The surface covered here is a greasy patch edged with positive charge, on the type II toxin-antitoxin system VapC family toxin from an Acidobacteriota bacterium. VapC toxins are typically RNA-cutting enzymes. The binder is a small protein of three helices.

Target sequence: MSVMKTEIAFWDTSALIPLCCTKAGLTSRSTTLFRLFNKPVIWWGTSAEVYSALARLHQESQISVRELNTSIKRWEQFQIIVREVNPTEMLKRLAKGIPVQYQLRSLDAFQLAAALAWCQERPRRRPFVCFDSKLAEAADQAGFTVHTL

Starting binder sequence: SDDDVVTEDEINEIMDAAQKVKDKAKEQGIDLTDVLFNEDDDGERVIKLRGFMEGFVMLLILSLGLDSKEERELFKELAKLIKAFAKKYL

Modelled complex:
């Protein structure tokens, strides 16, 4: 019997930020999940979301410029092992339907669309790691095994 | 002591070495991300590169903690193996 590798999971941006920036909070939970799911699949656009989130933390004075630079370096180190889901016409079609169906904003709609593309729209028993409650609920409704806070 | 501490420079050095191995493998037609995710490929060269990438994943996991002497020692031992592989491969 072919066994799917249990360490592969789709990771939303919300669960990745704590891995690279301890002042964002929730690092203990994200580290526990990374020990379990250490072959991450991410949306192609996730890196931009990570840089944007880190920049916002700095703009809001929650982290210094030194902490920003350290967090960016840490994110780049994690990117060495990630698999990205590339934008395709099928993914775009999925993303167009998701905001109405799941009441998600466009950034989260692309996250869910990328996860669905990754699993070829067969989410059963596929792990989805996410700390955003709305997206986690949508991923659960779509059929993923959701790991959250 | 200084030997007990894992510095940011030590971490960056290993990460740079891993990126260089990944880049060289790609020049040779081998995507190391695909190798890491596809464990069923049994080619001799691919097996060694998969071992390297699995080791690097473990090093990343260790780098998140480094709270105990045992974790720091294990990180340094694994780092030596990764650097040795990279030097030989590059």
């Amino acid at each position: 019997m072919s066994v799917m590798k249990t360490e592969i999971a789709f990771w939303d941006t919300s669960a990745l930020i704590p891995l690279c920036c301890t002042k964002a909070g929730l690092t203990s939970r994200s580290t526990t999940l990374f020990r379990l799911f250490n072959k991450p699949v991410i949306w192609w656009g996730t890196s931009a979301e990570v840089y944007s989130a880190l920049a916002r933390l700095h703009q809001e004075s929650q982290i210094s410029v030194r902490e920003l630079n350290t967090s960016i370096k840490r994110w780049e180190q994690f990117q060495i092992i990630v698999r990205e889901v590339n934008p395709t016409e099928m993914l775009k079609r999925l993303a167009k339907g998701i905001p109405v169906q799941y009441q998600l904003r466009s950034l989260d709609a692309f996250q869910l669309a990328a996860a669905l593309a990754w699993c070829q729209e067969r989410p059963r028993r596929r792990p989805f790691v996410c700390f955003d409650s709305k997206l986690a609920e949508a991923a659960d409704q779509a059929g993923f095994t959701v790991h959250t806070l | 002591s200084d030997d007990d501490v894992v510095t940011e420079d030590e971490i960056n050095e290993i990460m740079d070495a891993a990126q260089k191995v990944k880049d060289k493998a790609k020049e040779q037609g081998i995507d190391l991300t695909d190798v890491l995710f596809n464990e069923d490929d049994d080619g001799e060269r691919v097996i060694k590169l998969r071992g390297f990438m699995e080791g690097f994943v473990m090093l990343l996991i260790l780098s998140l903690g480094l709270d105990s002497k045992e974790e720091r020692e294990l990180f340094k031992e694994l780092a030596k193996l990764i650097k040795a592989f990279a030097k030989k491969y590059l």

On the target, Leu19, Phe34, Phe78, Ile80 and Ile81 supply most of the grease, while Lys39, Lys73, Arg74 and Arg83 supply the charge. The binder's helix 3 lays Phe56, Val57, Leu60, Ile61 and Leu64 over the greasy part. Its helix 2 brings Thr33, Asp34, Leu36 and Phe37 to Arg83, Lys39 and their neighbors, and helix 1 reaches Lys73, Gln77 and Ile80 through Asn12, Met15 and Lys22.

Every structure and verdict below is a prediction model's opinion of the interface; nothing has been measured at the bench. Each mutant is compared with the template, the best design so far.

## Mutant 1: Ile11Ala and Glu54Tyr

Ile11, on helix 1, only grazes target Gln77. Glu54, on helix 3, forms a salt bridge with target Lys39 but also sits near Glu7, a like charge. This mutant is predicted to diminish binding by a large margin, so the template stays. Ala11 still grazes Gln77, while Tyr54 makes only slight contact with Met4 and Lys39. The binder also shifts, and Asn12 loses its hydrogen bond to Gln77. Losing a negative charge beside Lys39 may contribute.

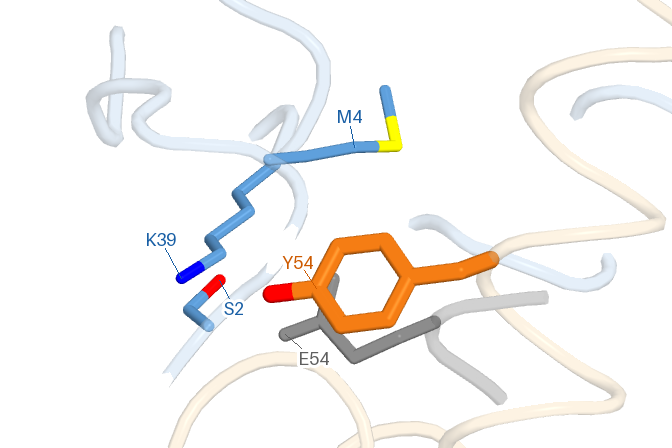
Glu54Tyr beside target residues Ser2, Met4 and Lys39, with the old side chain gray, the new one orange and the target blue. Each close-up shows one of several predicted models, with close polar atoms joined by dashes; a bond that most other predictions lack is treated as absent in the text.

## Mutant 2: Glu39Tyr and Leu64Val

Glu39, in a loop, pairs with target Lys5 and Lys39, though Glu7 is close. Leu64, on helix 3, packs against Leu19, Thr31, Phe34 and Phe78. By the score the mutant is far inferior, and the template is kept. Tyr39 finds no lasting partner, Val64 makes only glancing contacts, and the whole binder sits differently. Perhaps Val64 is too short to fill the space Leu64 occupied, but the two substitutions cannot be separated.

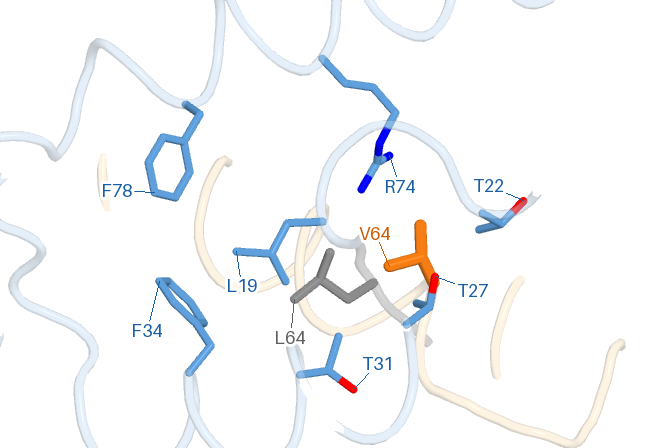
Leu64Val near target residues Leu19, Thr22, Thr27, Thr31, Phe34, Arg74 and Phe78.

## Mutant 3: Leu36Gln and Glu39Trp

Leu36, on helix 2, packs on target Lys39 and Ile81, and its backbone hydrogen-bonds to Lys39. Glu39 holds the charge pairs described above. Far inferior by the score, this mutant leaves the template unchanged. In a different pose, the Gln36 side chain hydrogen-bonds to the backbone of target Glu84, and Trp39 packs on Arg83. These contacts may not repay the lost charge pairing at position 39.

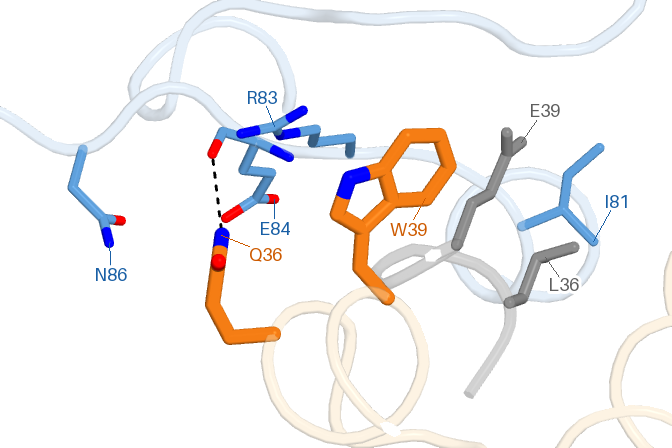
Glu39Trp and Leu36Gln with target residues Ile81, Arg83, Glu84 and Asn86, the old binder laid onto the new pose.

## Mutant 4: Thr33Ile and Ile61Leu

Thr33, on helix 2, packs on target Arg83. Ile61, on helix 3, rests against Phe34, Arg35 and Asn38. The mutant is predicted to diminish binding, and the template stands. Ile33 gains contact with Ile81 and Val82, yet Leu61 no longer packs on Asn38. Elsewhere, Leu36 loses Ile81, Glu54 loses its salt bridge and Leu64 loses Phe78. The gain at position 33 may be offset by these losses.

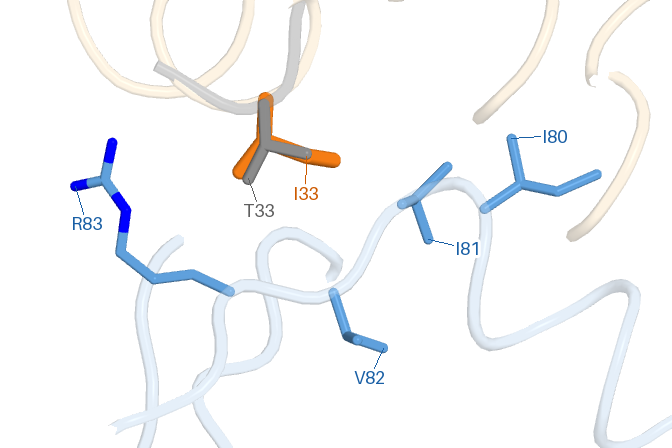
Thr33Ile near target residues Ile80, Ile81, Val82 and Arg83.

## Mutant 5: Lys22Tyr and Leu60Lys

The side chain of Lys22, on helix 1, hydrogen-bonds to the backbone of target Ile80. Leu60, in the middle of helix 3, packs on Phe78 and Ile81. A large drop in predicted binding follows, and the template is retained. Tyr22 has no steady contact, Lys60 packs on Gln77 instead, and the pose changes. A charged side chain probably suits the greasy spot under position 60 poorly.

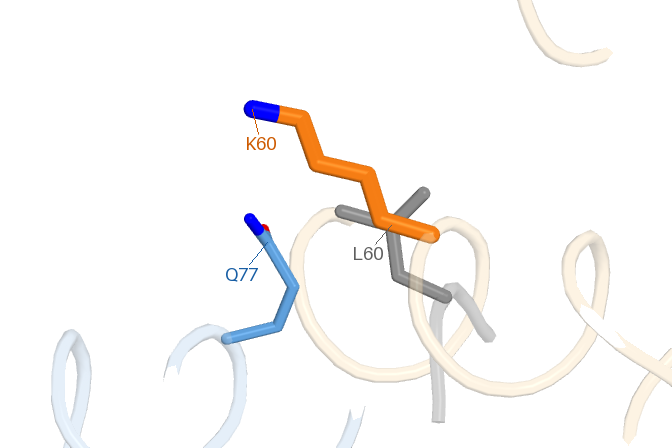
Leu60Lys near target residue Gln77, the old binder laid onto the new pose.

## Mutant 6: Thr33Val and Ile61Gln

Both positions return with different side chains: Thr33 still packs on Arg83, and Ile61 on Phe34, Arg35 and Asn38. This mutant is predicted to boost binding, so both substitutions enter the template. Val33 reaches Ile81, Val82 and Arg83, the same residues Ile33 met. The Gln61 side chain hydrogen-bonds to the backbone of Phe34 while packing on that residue. Lys22 now also packs on Ile80, and Leu60 on Phe34, though Leu64 loses Phe78. A polar group at position 61 may help by pairing with exposed backbone, but neither substitution is isolated.

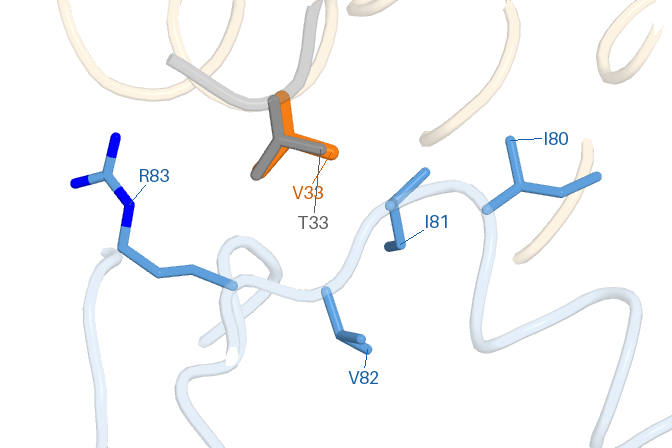
Thr33Val near target residues Ile80, Ile81, Val82 and Arg83.

## Mutant 7: Ala17Leu and Met58Lys

Ala17, on helix 1, and Met58, on helix 3, both lie away from the target. The mutant is superior by the score, and the template takes on both substitutions. Neither Leu17 nor Lys58 touches the target either, so the contacts offer no explanation.

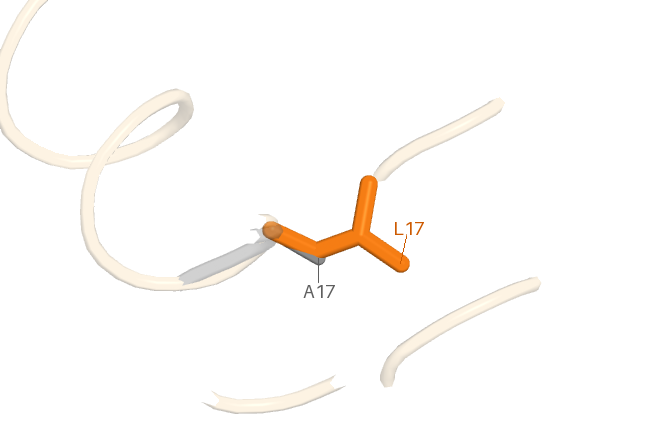
Ala17Leu, with no target residue close enough to be drawn.

## Mutant 8: Ala18Leu and Leu64Lys

Ala18 brushes target Ile80, and Leu64 now packs on Phe34 alone. Predicted binding falls steeply, leaving the template as it was. The model cannot place this mutant with confidence, so no new contacts can be read. A charged lysine may be a poor match for aromatic Phe34.

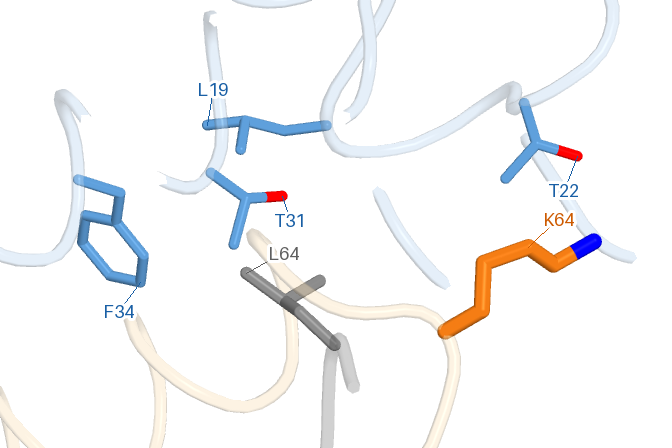
Leu64Lys near target residues Leu19, Thr22, Thr31 and Phe34, the mutant laid onto the template's pose.

## Mutant 9: Asn12Asp and Leu36Glu

Asn12 hydrogen-bonds to target Gln77; Leu36 packs on Lys39 and bonds to it through its backbone. The mutant is inferior by the score, so neither substitution is kept. Yet Asp12 forms a salt bridge with Lys73 and Glu36 one with Lys39, while Met15 and Met53 gain packing on Ile80 and Ile81. The listed contacts do not account for the decline: added charge pairs are no guarantee of a better prediction.

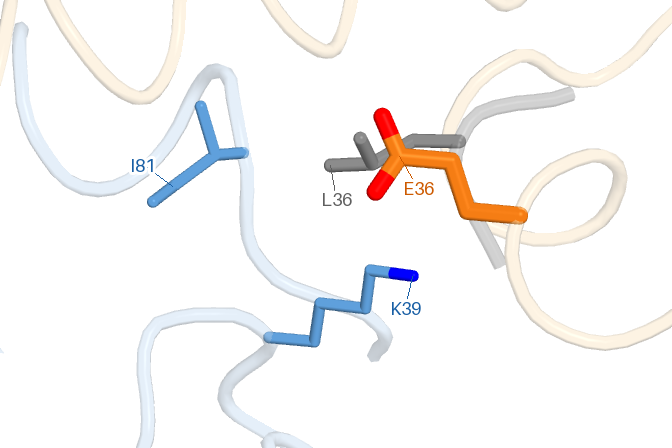
Leu36Glu near target residues Lys39 and Ile81.

## Mutant 10: Phe56Ala and Gly65Ser

Phe56, on helix 3, packs on target Ile80 and Ile81, whereas Gly65, in a loop, touches nothing there. This mutant is predicted to diminish binding greatly, and the template holds. With no trustworthy placement, its contacts remain unknown. Removing a large aromatic side chain could cost packing, but Gly65Ser may share the blame.

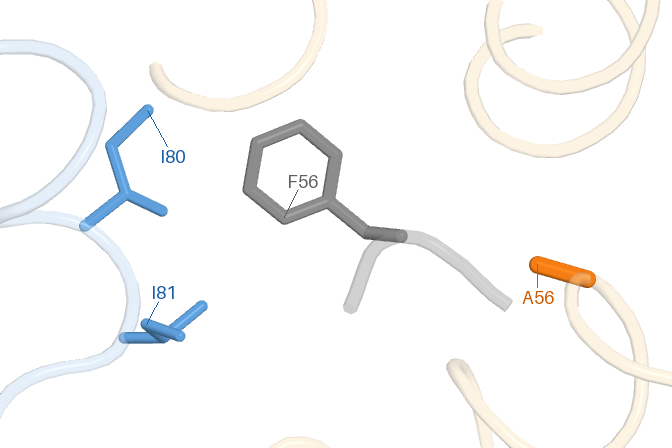
Phe56Ala near target residues Ile80 and Ile81, the mutant laid onto the template's pose.

## Mutant 11: Ile47Lys and Phe56Ala

Phe56Ala returns with a new partner: Ile47, a helix 3 residue clear of the target. Predicted binding is essentially unchanged, and the template is not replaced. Ala56 just grazes Ile81, and Leu60 loses Phe78. Against that, Asn12 packs on Lys73, Met15 packs on Ile80, and the Lys22 side chain hydrogen-bonds to the backbone of Gln79. These gains may compensate for the smaller side chain.

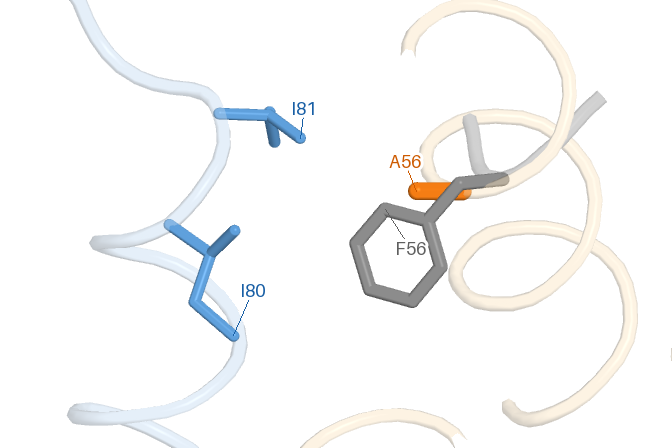
Phe56Ala near target residues Ile80 and Ile81.

## Mutant 12: Lys58Ala and Gln61Ile

Lys58 has no target contact, while Gln61 packs on Phe34 and hydrogen-bonds to its backbone. Going back to isoleucine at 61, together with alanine at 58, gives a far inferior mutant by the score. The template keeps Lys58 and Gln61. No reliable pose emerges, but losing the polar side chain at 61 may matter.

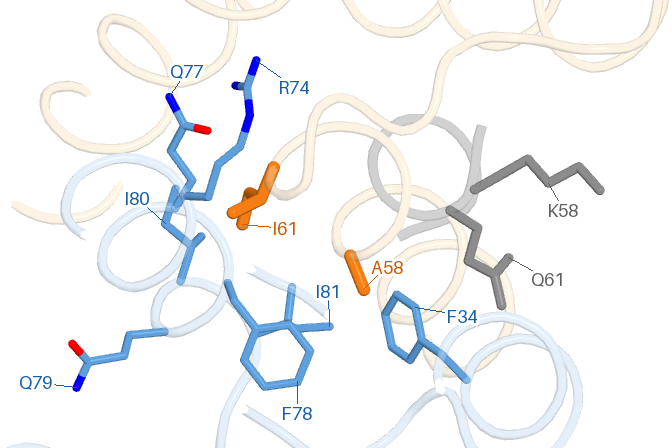
Gln61Ile and Lys58Ala near target residues Phe34, Arg74, Gln77, Phe78, Gln79, Ile80 and Ile81, the mutant laid onto the template's pose.

## Mutant 13: Val33Gly and Leu60Ala

Val33 packs on target Ile81, Val82 and Arg83; Leu60 packs on Phe34, Phe78 and Ile81. Much weaker binding is predicted, and the template remains. The model offers no dependable placement. Both substitutions shrink greasy side chains, so lost packing is a plausible cause.

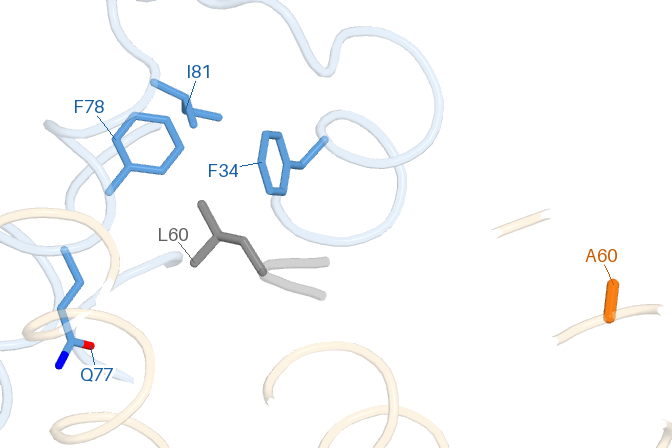
Leu60Ala near target residues Phe34, Gln77, Phe78 and Ile81, the mutant laid onto the template's pose.

## Mutant 14: Phe56Met and Val57Arg

Phe56 covers target Ile80 and Ile81, and neighboring Val57 packs on Asn38 and Ile81. The mutant is far inferior by the score, and the template carries on. Met56 keeps only Ile80, while Arg57 adds Lys39 to its contacts. Asp16 even gains a salt bridge with Lys73. Placing positive Arg57 against positive Lys39 may be unfavorable.

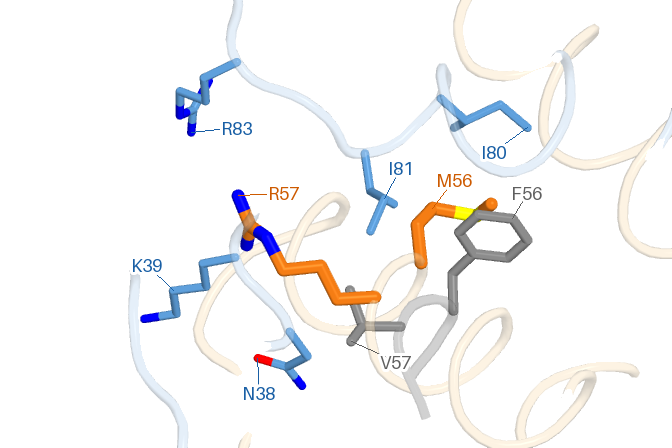
Val57Arg and Phe56Met near target residues Asn38, Lys39, Ile80, Ile81 and Arg83.

## Mutant 15: Gln19Ile and Asp34Ser

Gln19, on helix 1, packs on target Ile80, and Asp34, on helix 2, forms a salt bridge with Arg83. The mutant is predicted to diminish binding, so the template is untouched. Ile19 still packs on Ile80, but Ser34 merely brushes Arg83. Lys22 and Leu60 each lose a packing contact too. Loss of the charge pair is a likely contributor.

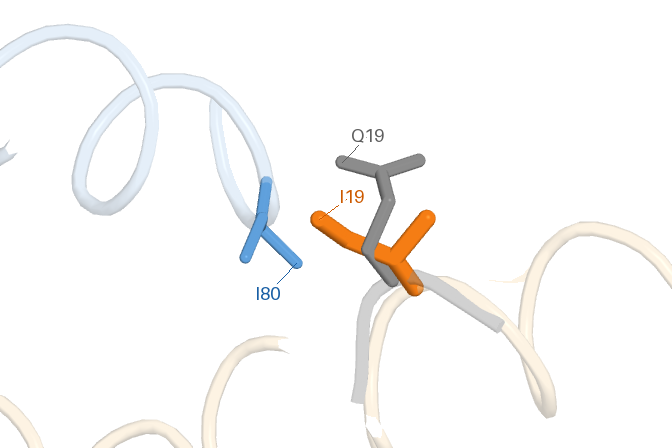
Gln19Ile near target residue Ile80.

## Mutant 16: Asp34Ser and Phe56Glu

Asp34Ser is tried again, now with a substitution of Phe56, which packs on Ile80 and Ile81. By the score this mutant is far inferior, and the template persists. Its placement is too uncertain to interpret. Negative Glu56 would probably suit two greasy isoleucines badly, on top of the missing charge at 34.

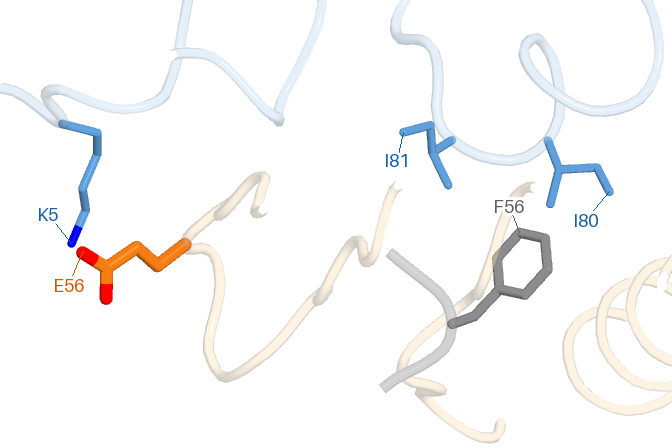
Phe56Glu near target residues Lys5, Ile80 and Ile81, the mutant laid onto the template's pose.

## Mutant 17: Phe37Val and Phe56Tyr

Phe37, on helix 2, packs on target Ile8, Lys39, Val41 and Arg83; Phe56 covers Ile80 and Ile81. A large loss of predicted binding keeps the template in place. Val37 retains only Ile8. Tyr56 keeps both isoleucines and its side chain hydrogen-bonds to the backbone of Gln77, but Asp34 loses its salt bridge. Valine may be too small to replace Phe37.

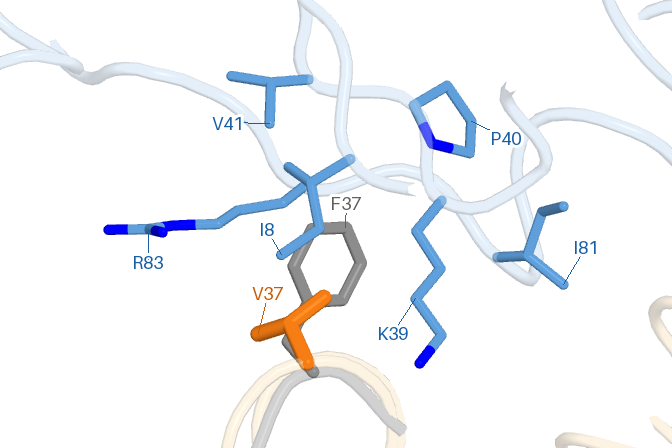
Phe37Val near target residues Ile8, Lys39, Pro40, Val41, Ile81 and Arg83.

## Mutant 18: Ala25Leu and Leu60Ile

Ala25, on helix 1, is off the interface; Leu60 packs on Phe34, Phe78 and Ile81. The mutant is far inferior by the score, and the template is unchanged. Ile60 meets the same three residues, Leu25 meets none, and new contacts appear elsewhere, although Val33 loses Val82. The contacts do not explain so large a fall.

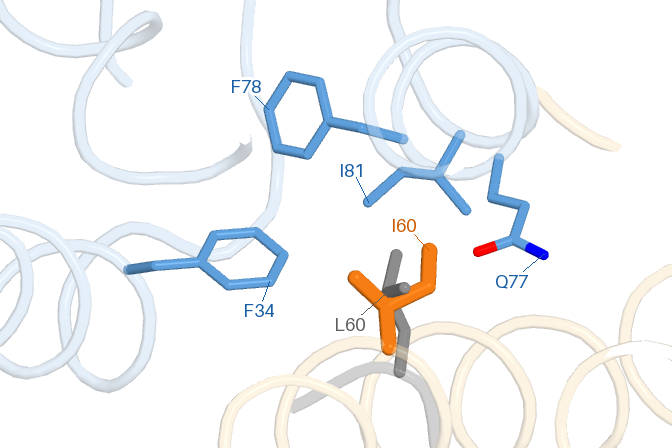
Leu60Ile near target residues Phe34, Gln77, Phe78 and Ile81.

## What this target wants from a binder

The best design is the template from mutant 7, carrying Thr33Val, Ile61Gln, Ala17Leu and Met58Lys. It is superior to the start by the score, with a confidently predicted pose.

Final binder sequence: SDDDVVTEDEINEIMDLAQKVKDKAKEQGIDLVDVLFNEDDDGERVIKLRGFMEGFVKLLQLSLGLDSKEERELFKELAKLIKAFAKKYL

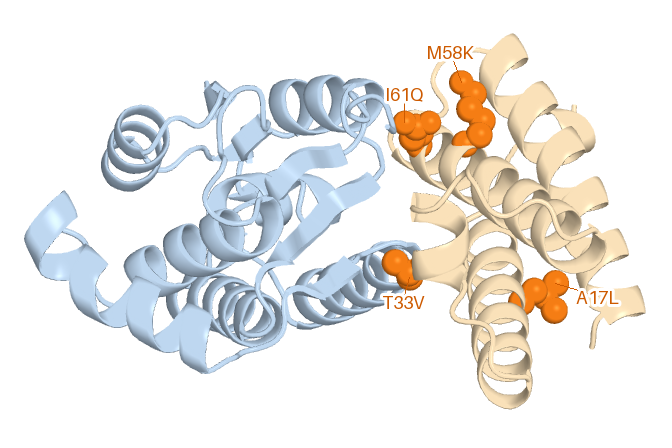
The whole final complex, target pale blue and binder pale orange, with the side chains that differ from the start as orange spheres.

The predictions favor leucine at 60 and 64, facing the greasy patch around Phe34: every replacement tried there accompanies a large fall, though always alongside a second substitution. Position 33 appears to want a modest greasy side chain such as valine, and position 61 a polar one such as glutamine that can reach the Phe34 backbone.

Around the charged edge, the predictions favor Asp34 for Arg83, Glu39 for Lys39, and broad, aromatic Phe37 between them. Leu36 and Lys22 also look worth keeping, on thinner evidence. Phe56 is less certain: alanine there coincides once with a large fall and once with no change.

What to avoid, on these predictions, is charge on the greasy patch, aromatic residues in place of Glu39, and shrinking several packing residues together. New salt bridges alone do not promise improvement, and residues away from the interface, such as 17 and 58, can accompany gains that contacts cannot explain.